The target is a Rieske domain-containing protein from Dothideomycetidae.

Target sequence: MNSSNWLYAGPSSSIPDLSTSNTPTSDTKFTSADSSSPPPCLILSLAASPPAALTPSAASLTIAPEPQLLIFRYRSKIHAIDHSCPHQSYPLSDGSIYDIEDFGIVLSAGIACPKHGWTFDLFTGESDRGGYKLGVWDVEVRGEEVWVRRRPKKKRIG

Starting binder: GRELADRIIELAREYDDADEMRREILRFGRRDGYEDPRFRFLRGAARGEPDPRARRPRMRRLGRFARENPDEFRRYVAQ

A model of the two together, with the target as the first chain:
Amino acid sequence: MNSSNWLYAGPSSSIPDLSTSNTPTSDTKFTSADSSSPPPCLILSLAASPPAALTPSAASLTIAPEPQLLIFRYRSKIHAIDHSCPHQSYPLSDGSIYDIEDFGIVLSAGIACPKHGWTFDLFTGESDRGGYKLGVWDVEVRGEEVWVRRRPKKKRIG
Amino acid sequence: GRELADRIIELAREYDDADEMRREILRFGRRDGYEDPRFRFLRGAARGEPDPRARRPRMRRLGRFARENPDEFRRYVAQ
């Protein structure tokens, strides 16, 4: 009833799972099988109402001044994050996704920005180095629909 | 095994309390007379590791995993 702050992002089936195509020796990247195909993720401009899908080239031209979302699926979970790295706005779609293993199991996942090597937990936005925090959005899958909502910006409450 | 896993899942669902989850893992090790190598670091600070600041983020990740994947967590602990 009071959920008007949720934004429709698209159909769940339109977001392929990046983890099913990885190789045993490398982190997962946002790359297509050929260069003429769109990347296996959604990039949404939040400057439009409703949010508008962007090509990678359009996103690169506007990322610094305009808020954008990067939406993808990894290990069966849909993630929605700010597209620009919080350090210096480099597009995180150029980065790589990796597992965070602890206790002998995969507990979480991270994304690495290739520009200056900043890494962020995909569930919390926290960096291992501190100083910057990635904007991580709430995601709800409602049947076939993917809906996203901005999380409040505040320090972690533990 | 299963008793510990169920307890951790319960704690992660109710309070997400990293310190309580740590205490329960250690209590089961003392009760059973066996320290699981996967959780050995919980006994105390490794040399140079800040305690509990270093442990809490790791425990929170474990708790989130247990809450979101309870059957997989049960299988993991049972190993």

All structures and outcomes here are computed predictions of how the two chains meet, not measurements.

## Round 1: F41D

F41D ranks about level with the starting design, which remains the incumbent. Phe41, in binder helix 3, rests against the target's loop residue Phe103, which aspartate hardly reaches. Binder Phe39 also loses that ring, but Leu42 and Ala45 pick it up and may compensate.

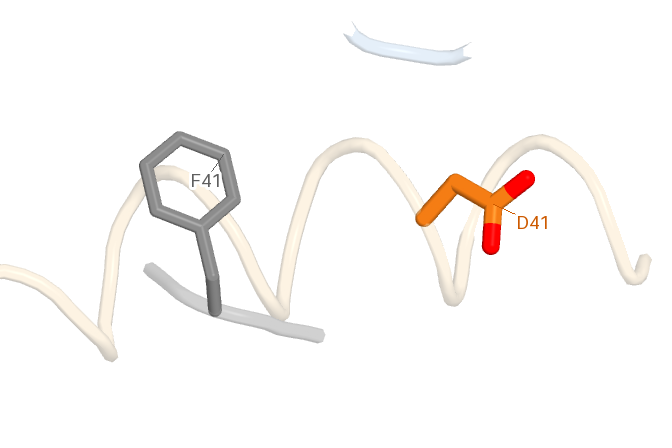
F41D, with the old binder laid onto the new pose, the old side chain gray and the new orange; target residues, blue in close-ups, are too distant to appear. The close-ups each come from a single predicted structure, whose polar contacts are dashed; the text follows the consensus of the predictions, so the two can differ.

## Round 2: R64A

R64A scores far below the incumbent. Arg64, in binder helix 4, hydrogen-bonds to target Ser108, forms a salt bridge with Asp121 and lies against Phe123. A methyl group can replace neither the polar bonds nor the reach, which probably explains why the variant has no reliable predicted placement.

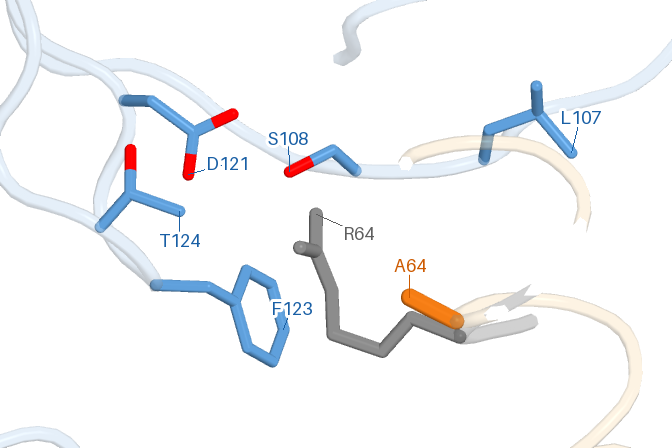
R64A laid onto the earlier pose, with target Leu107, Ser108, Asp121 and Phe123.

## Round 3: L62F

With L62F the design ranks lower. Leu62, in binder helix 4, fits against target Phe103 and Leu107, whereas the variant's pose is uncertain. Phenylalanine is also hydrophobic, so the likely difficulty is its larger, flatter shape.

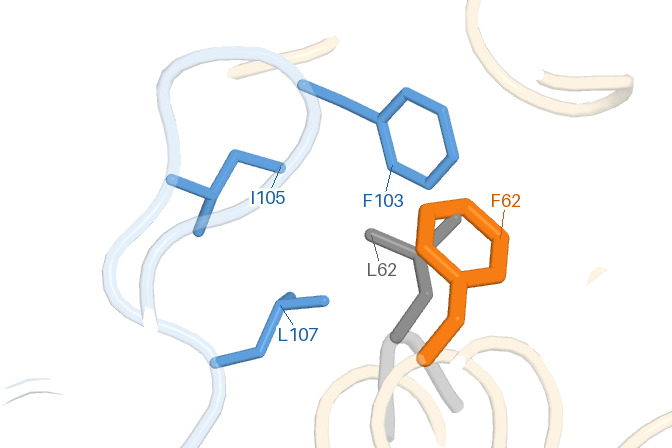
L62F beside target Phe103, Ile105 and Leu107.

## Round 4: Y76Q

Y76Q scores far above the incumbent and is carried forward. Tyr76, in binder helix 5, contacts target Phe103 and Ile105 and hydrogen-bonds to the Phe103 backbone. Glutamine keeps only the Ile105 contact, and the binder shifts.

Binder Arg60 now pairs with target Glu126, and binder Phe73 meets target Ile105. Binder Arg64 trades its bonds to target Ser108 and Asp121 for one to the Leu107 backbone. The benefit may come from this new seating more than from glutamine's own contact.

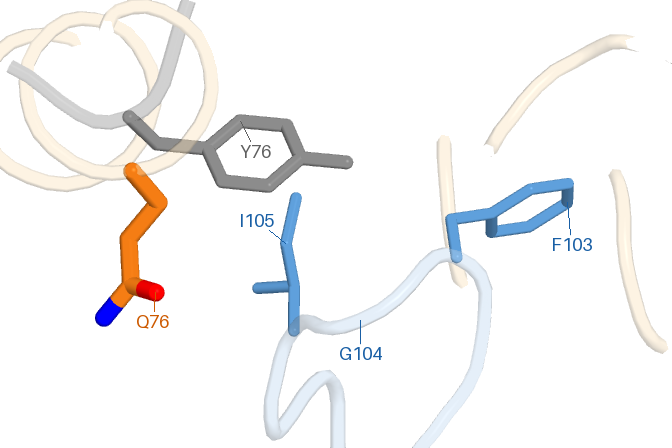
Y76Q with target Phe103, Gly104 and Ile105.

## Round 5: R64W

The R64W variant is expected to be a much weaker binder. Tryptophan still touches target Phe123 but loses arginine's hydrogen bond to the Leu107 backbone, and binder Arg60 parts from target Glu126. Nonpolar contact alone appears insufficient here.

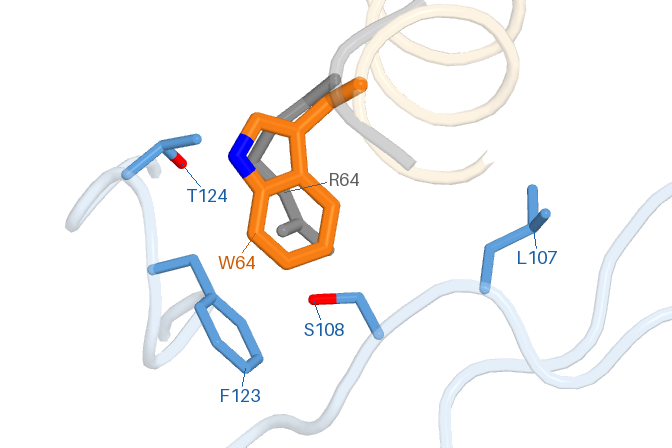
R64W near target Leu107, Ser108, Phe123 and Thr124.

## Round 6: A45I

A45I ranks higher and joins the incumbent. Ala45, in binder helix 3, has no consistent contact with the target, while isoleucine reaches target Phe103. The larger, branched side chain plausibly covers more of that hydrophobic ring, though an accompanying shift in pose may contribute.

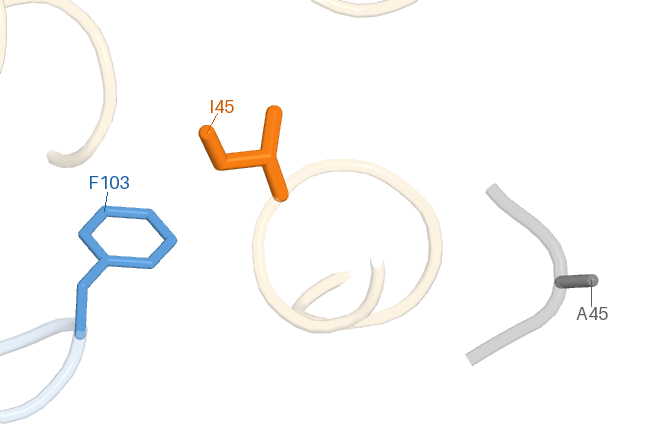
A45I and target Phe103, with the old binder laid onto the new pose.

## Round 7: G44E and F65Y

Together, G44E and F65Y score above the incumbent, and both are kept. In binder helix 3, Gly44 only grazes target Phe103, whereas glutamate lies against it, despite bringing a negative charge near target Asp102. In helix 4, Tyr65 retains phenylalanine's contacts with target Ile105 and Leu107. Added packing or glutamate's greater helix propensity could help, but neither change is isolated.

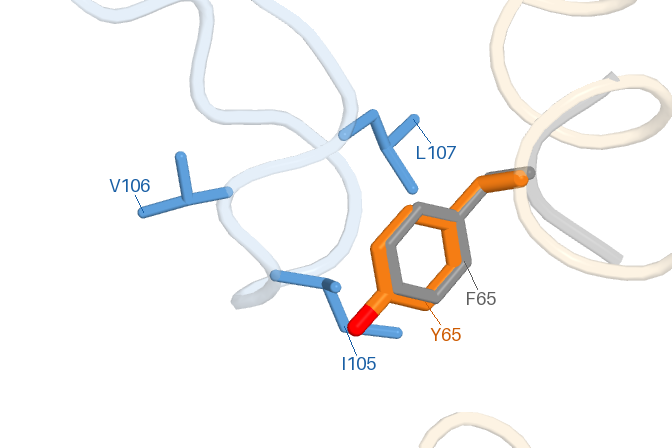
F65Y with target Ile105, Val106 and Leu107.

## Round 8: E44V

E44V ranks lower than the incumbent. Valine keeps the contact with target Phe103 and removes the like-charge approach to Asp102, so the contacts do not explain the drop. One possibility is that beta-branched valine suits this part of the helix less well.

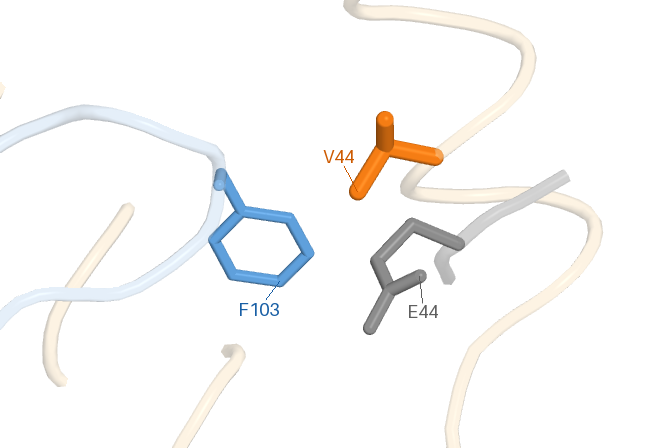
E44V beside target Phe103.

## Round 9: R58W

R58W puts the design far below the incumbent. Arg58, in binder helix 4, lies along target Asp102 and Phe103 and forms a salt bridge with the aspartate. The tryptophan variant has no dependable pose, perhaps because a rigid, neutral ring cannot supply that charge pairing.

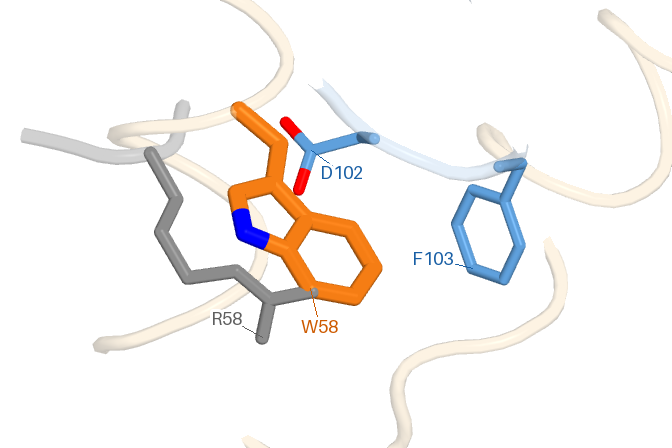
R58W with target Asp102 and Phe103.

## Round 10: R64L

A much weaker binder is expected from R64L. Arginine bonds to the backbone of target Leu107 and leans on Phe123, while leucine merely brushes Phe123 and Thr124. It seems to lack both the length and the hydrogen-bond donor this position needs.

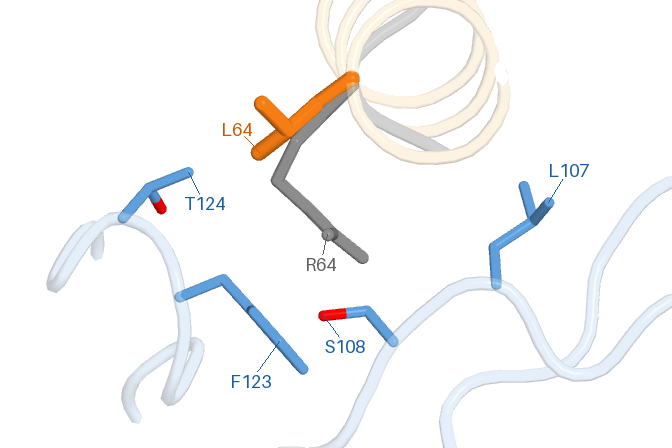
R64L near target Leu107, Ser108, Phe123 and Thr124.

## Round 11: R61F

R61F ranks far lower. Arg61, in binder helix 4, contacts target Ile100, Leu107 and Ser108 and forms salt bridges with both Asp121 and Asp128. With phenylalanine the binder cannot be placed with confidence, probably because two acidic groups lose their partner.

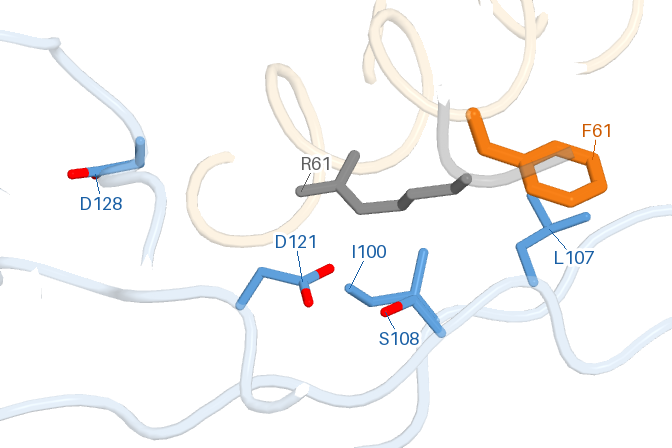
R61F with target Ile100, Leu107, Ser108, Asp121 and Asp128.

## Round 12: R64F and Y65K

The combination of R64F and Y65K scores far below the incumbent. Binder Phe64 keeps target Phe123 but loses the Leu107 backbone bond. Binder Lys65 keeps target Leu107, gives up Ile105 and bonds to the Val106 backbone, as binder Gln76 now does too.

Binder Arg60 also loses target Glu126, and binder Glu44 is no longer near target Asp102. The new hydrogen bonds apparently cannot offset the losses, although the cost of each change is unknown.

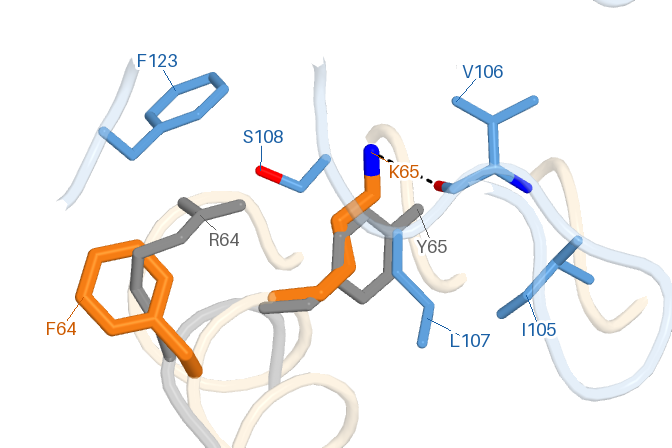
R64F and Y65K with target Ile105, Val106, Leu107 and Phe123.

## Round 13: R60Y and R64V

Pairing R60Y with R64V ranks far lower. In the incumbent, binder Arg60 forms a salt bridge with target Glu126, and binder Arg64 engages target Leu107 and Phe123. Without these arginines no trustworthy pose emerges. Earlier rounds suggest that losing Arg64 could be enough, leaving Arg60's importance unresolved.

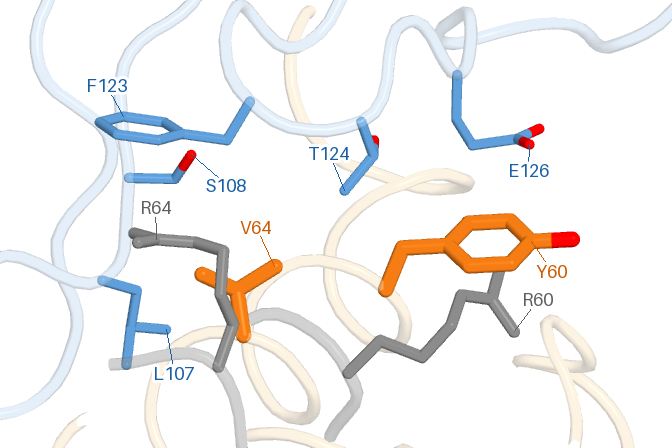
R60Y and R64V with target Leu107, Phe123 and Glu126.

## Round 14: R58Y

R58Y is expected to give a far weaker binder. Tyrosine cannot reproduce arginine's salt bridge with target Asp102, and the pose is too uncertain to say whether it still meets Phe103. As with tryptophan, a ring seems a poor substitute for a flexible, positive side chain.

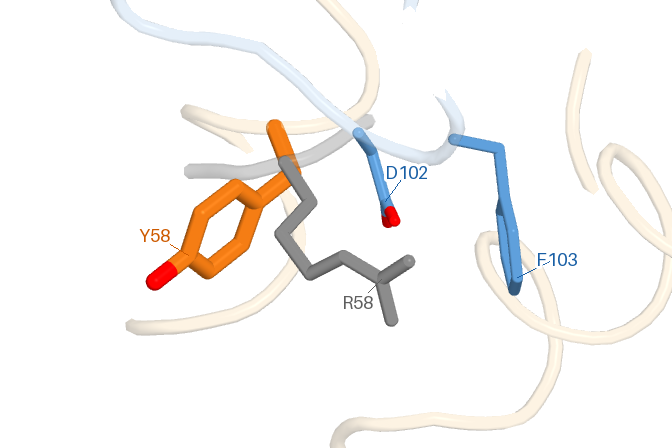
R58Y beside target Asp102 and Phe103.

## Round 15: R61Y

With R61Y the design scores far below the incumbent. Tyrosine preserves the contacts with target Ile100, Leu107 and Ser108 and hydrogen-bonds to Asp121, but arginine's salt bridges to Asp121 and Asp128 disappear.

Binder Arg64 gains contacts with target Ser108, Asp121 and Thr124, while binder Arg60, Leu62 and Glu44 part from target Glu126, Leu107 and Asp102, respectively. Since packing at position 61 survives, the missing charge is the likelier cause, consistent with R61F.

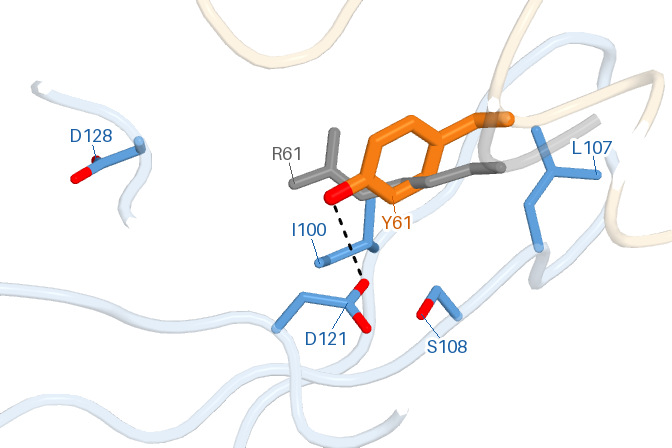
R61Y with target Ile100, Leu107, Ser108, Asp121 and Asp128.

## Round 16: N69S

N69S ranks lower. Asn69, in a binder loop, has no stable target contact, whereas serine hydrogen-bonds to target Lys77. Binder Gln76 also gains a bond to the backbone of target Val106, and binder Glu44 leaves target Asp102. However, binder Arg60 loses target Glu126 and binder Arg61 loses target Ser108, which may outweigh those gains.

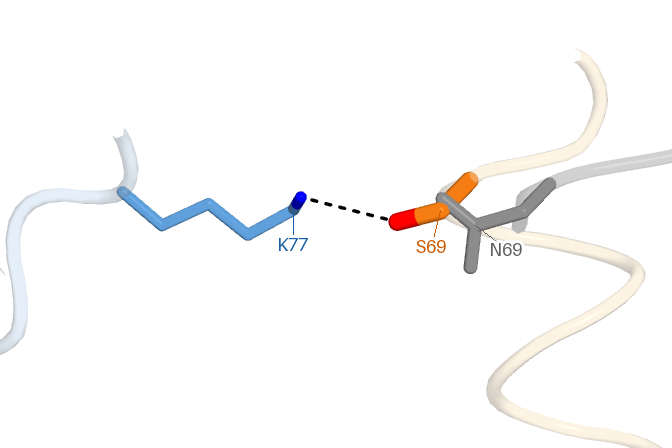
N69S and target Lys77.

## Round 17: I45A and Q76F

I45A with Q76F scores far below the incumbent. Binder Ala45 still touches target Phe103, and binder Phe76 reaches that ring as well as Ile105. The pose shifts: binder Leu42 meets Phe103, Glu44 leaves it, and Arg58 loses its packing against target Asp102. The result fits the earlier preference for isoleucine at 45 and glutamine over a ring at 76, but cannot be assigned to either change.

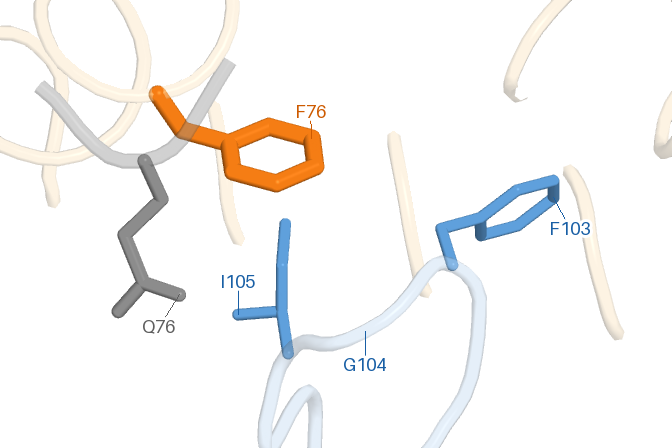
Q76F with target Phe103, Gly104 and Ile105.

## What the target wants

The best design is the incumbent from round 7, which carries G44E, A45I, F65Y and Y76Q and ranks far higher than the start, with a confidently predicted interface.

Final binder: GRELADRIIELAREYDDADEMRREILRFGRRDGYEDPRFRFLREIARGEPDPRARRPRMRRLGRYARENPDEFRRQVAQ

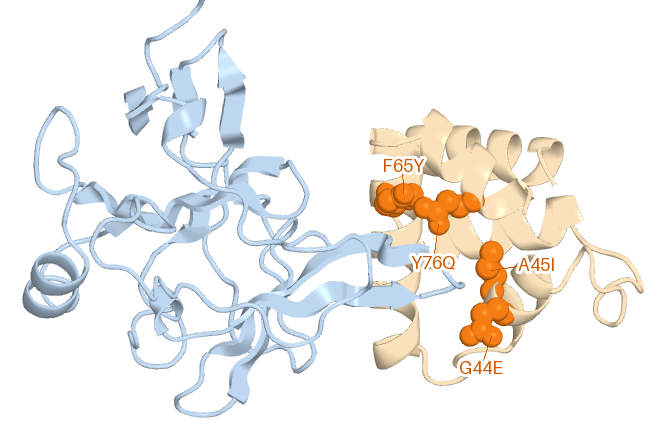
The final complex, with the target pale blue, the binder pale orange and side chains that differ from the start as orange spheres.

The predictions favor a binder that covers the target's hydrophobic Phe103, Ile105 and Leu107 and meets the surrounding polar groups with arginines. Helix 4 carries the interface: Arg58 pairs with target Asp102, Arg61 with target Asp121 and Asp128, and Arg64 reaches the target's Leu107 backbone and Phe123. Every variant replacing one of these three ranks far lower. Binder Arg60 adds a salt bridge to target Glu126, though its value is not tested alone.

For the hydrophobic surface, the favored binder residues are Leu62 and Ile45 against target Phe103, with Tyr65, Phe73 and Gln76 along target Ile105. Glutamate is preferred to valine at binder position 44, while position 41 tolerates aspartate in the starting design. The predictions argue against trading the key arginines for nonpolar or aromatic residues, placing a ring at 62 or 76, or adding a peripheral hydrogen bond, as at 69, at the expense of the helix 4 contacts.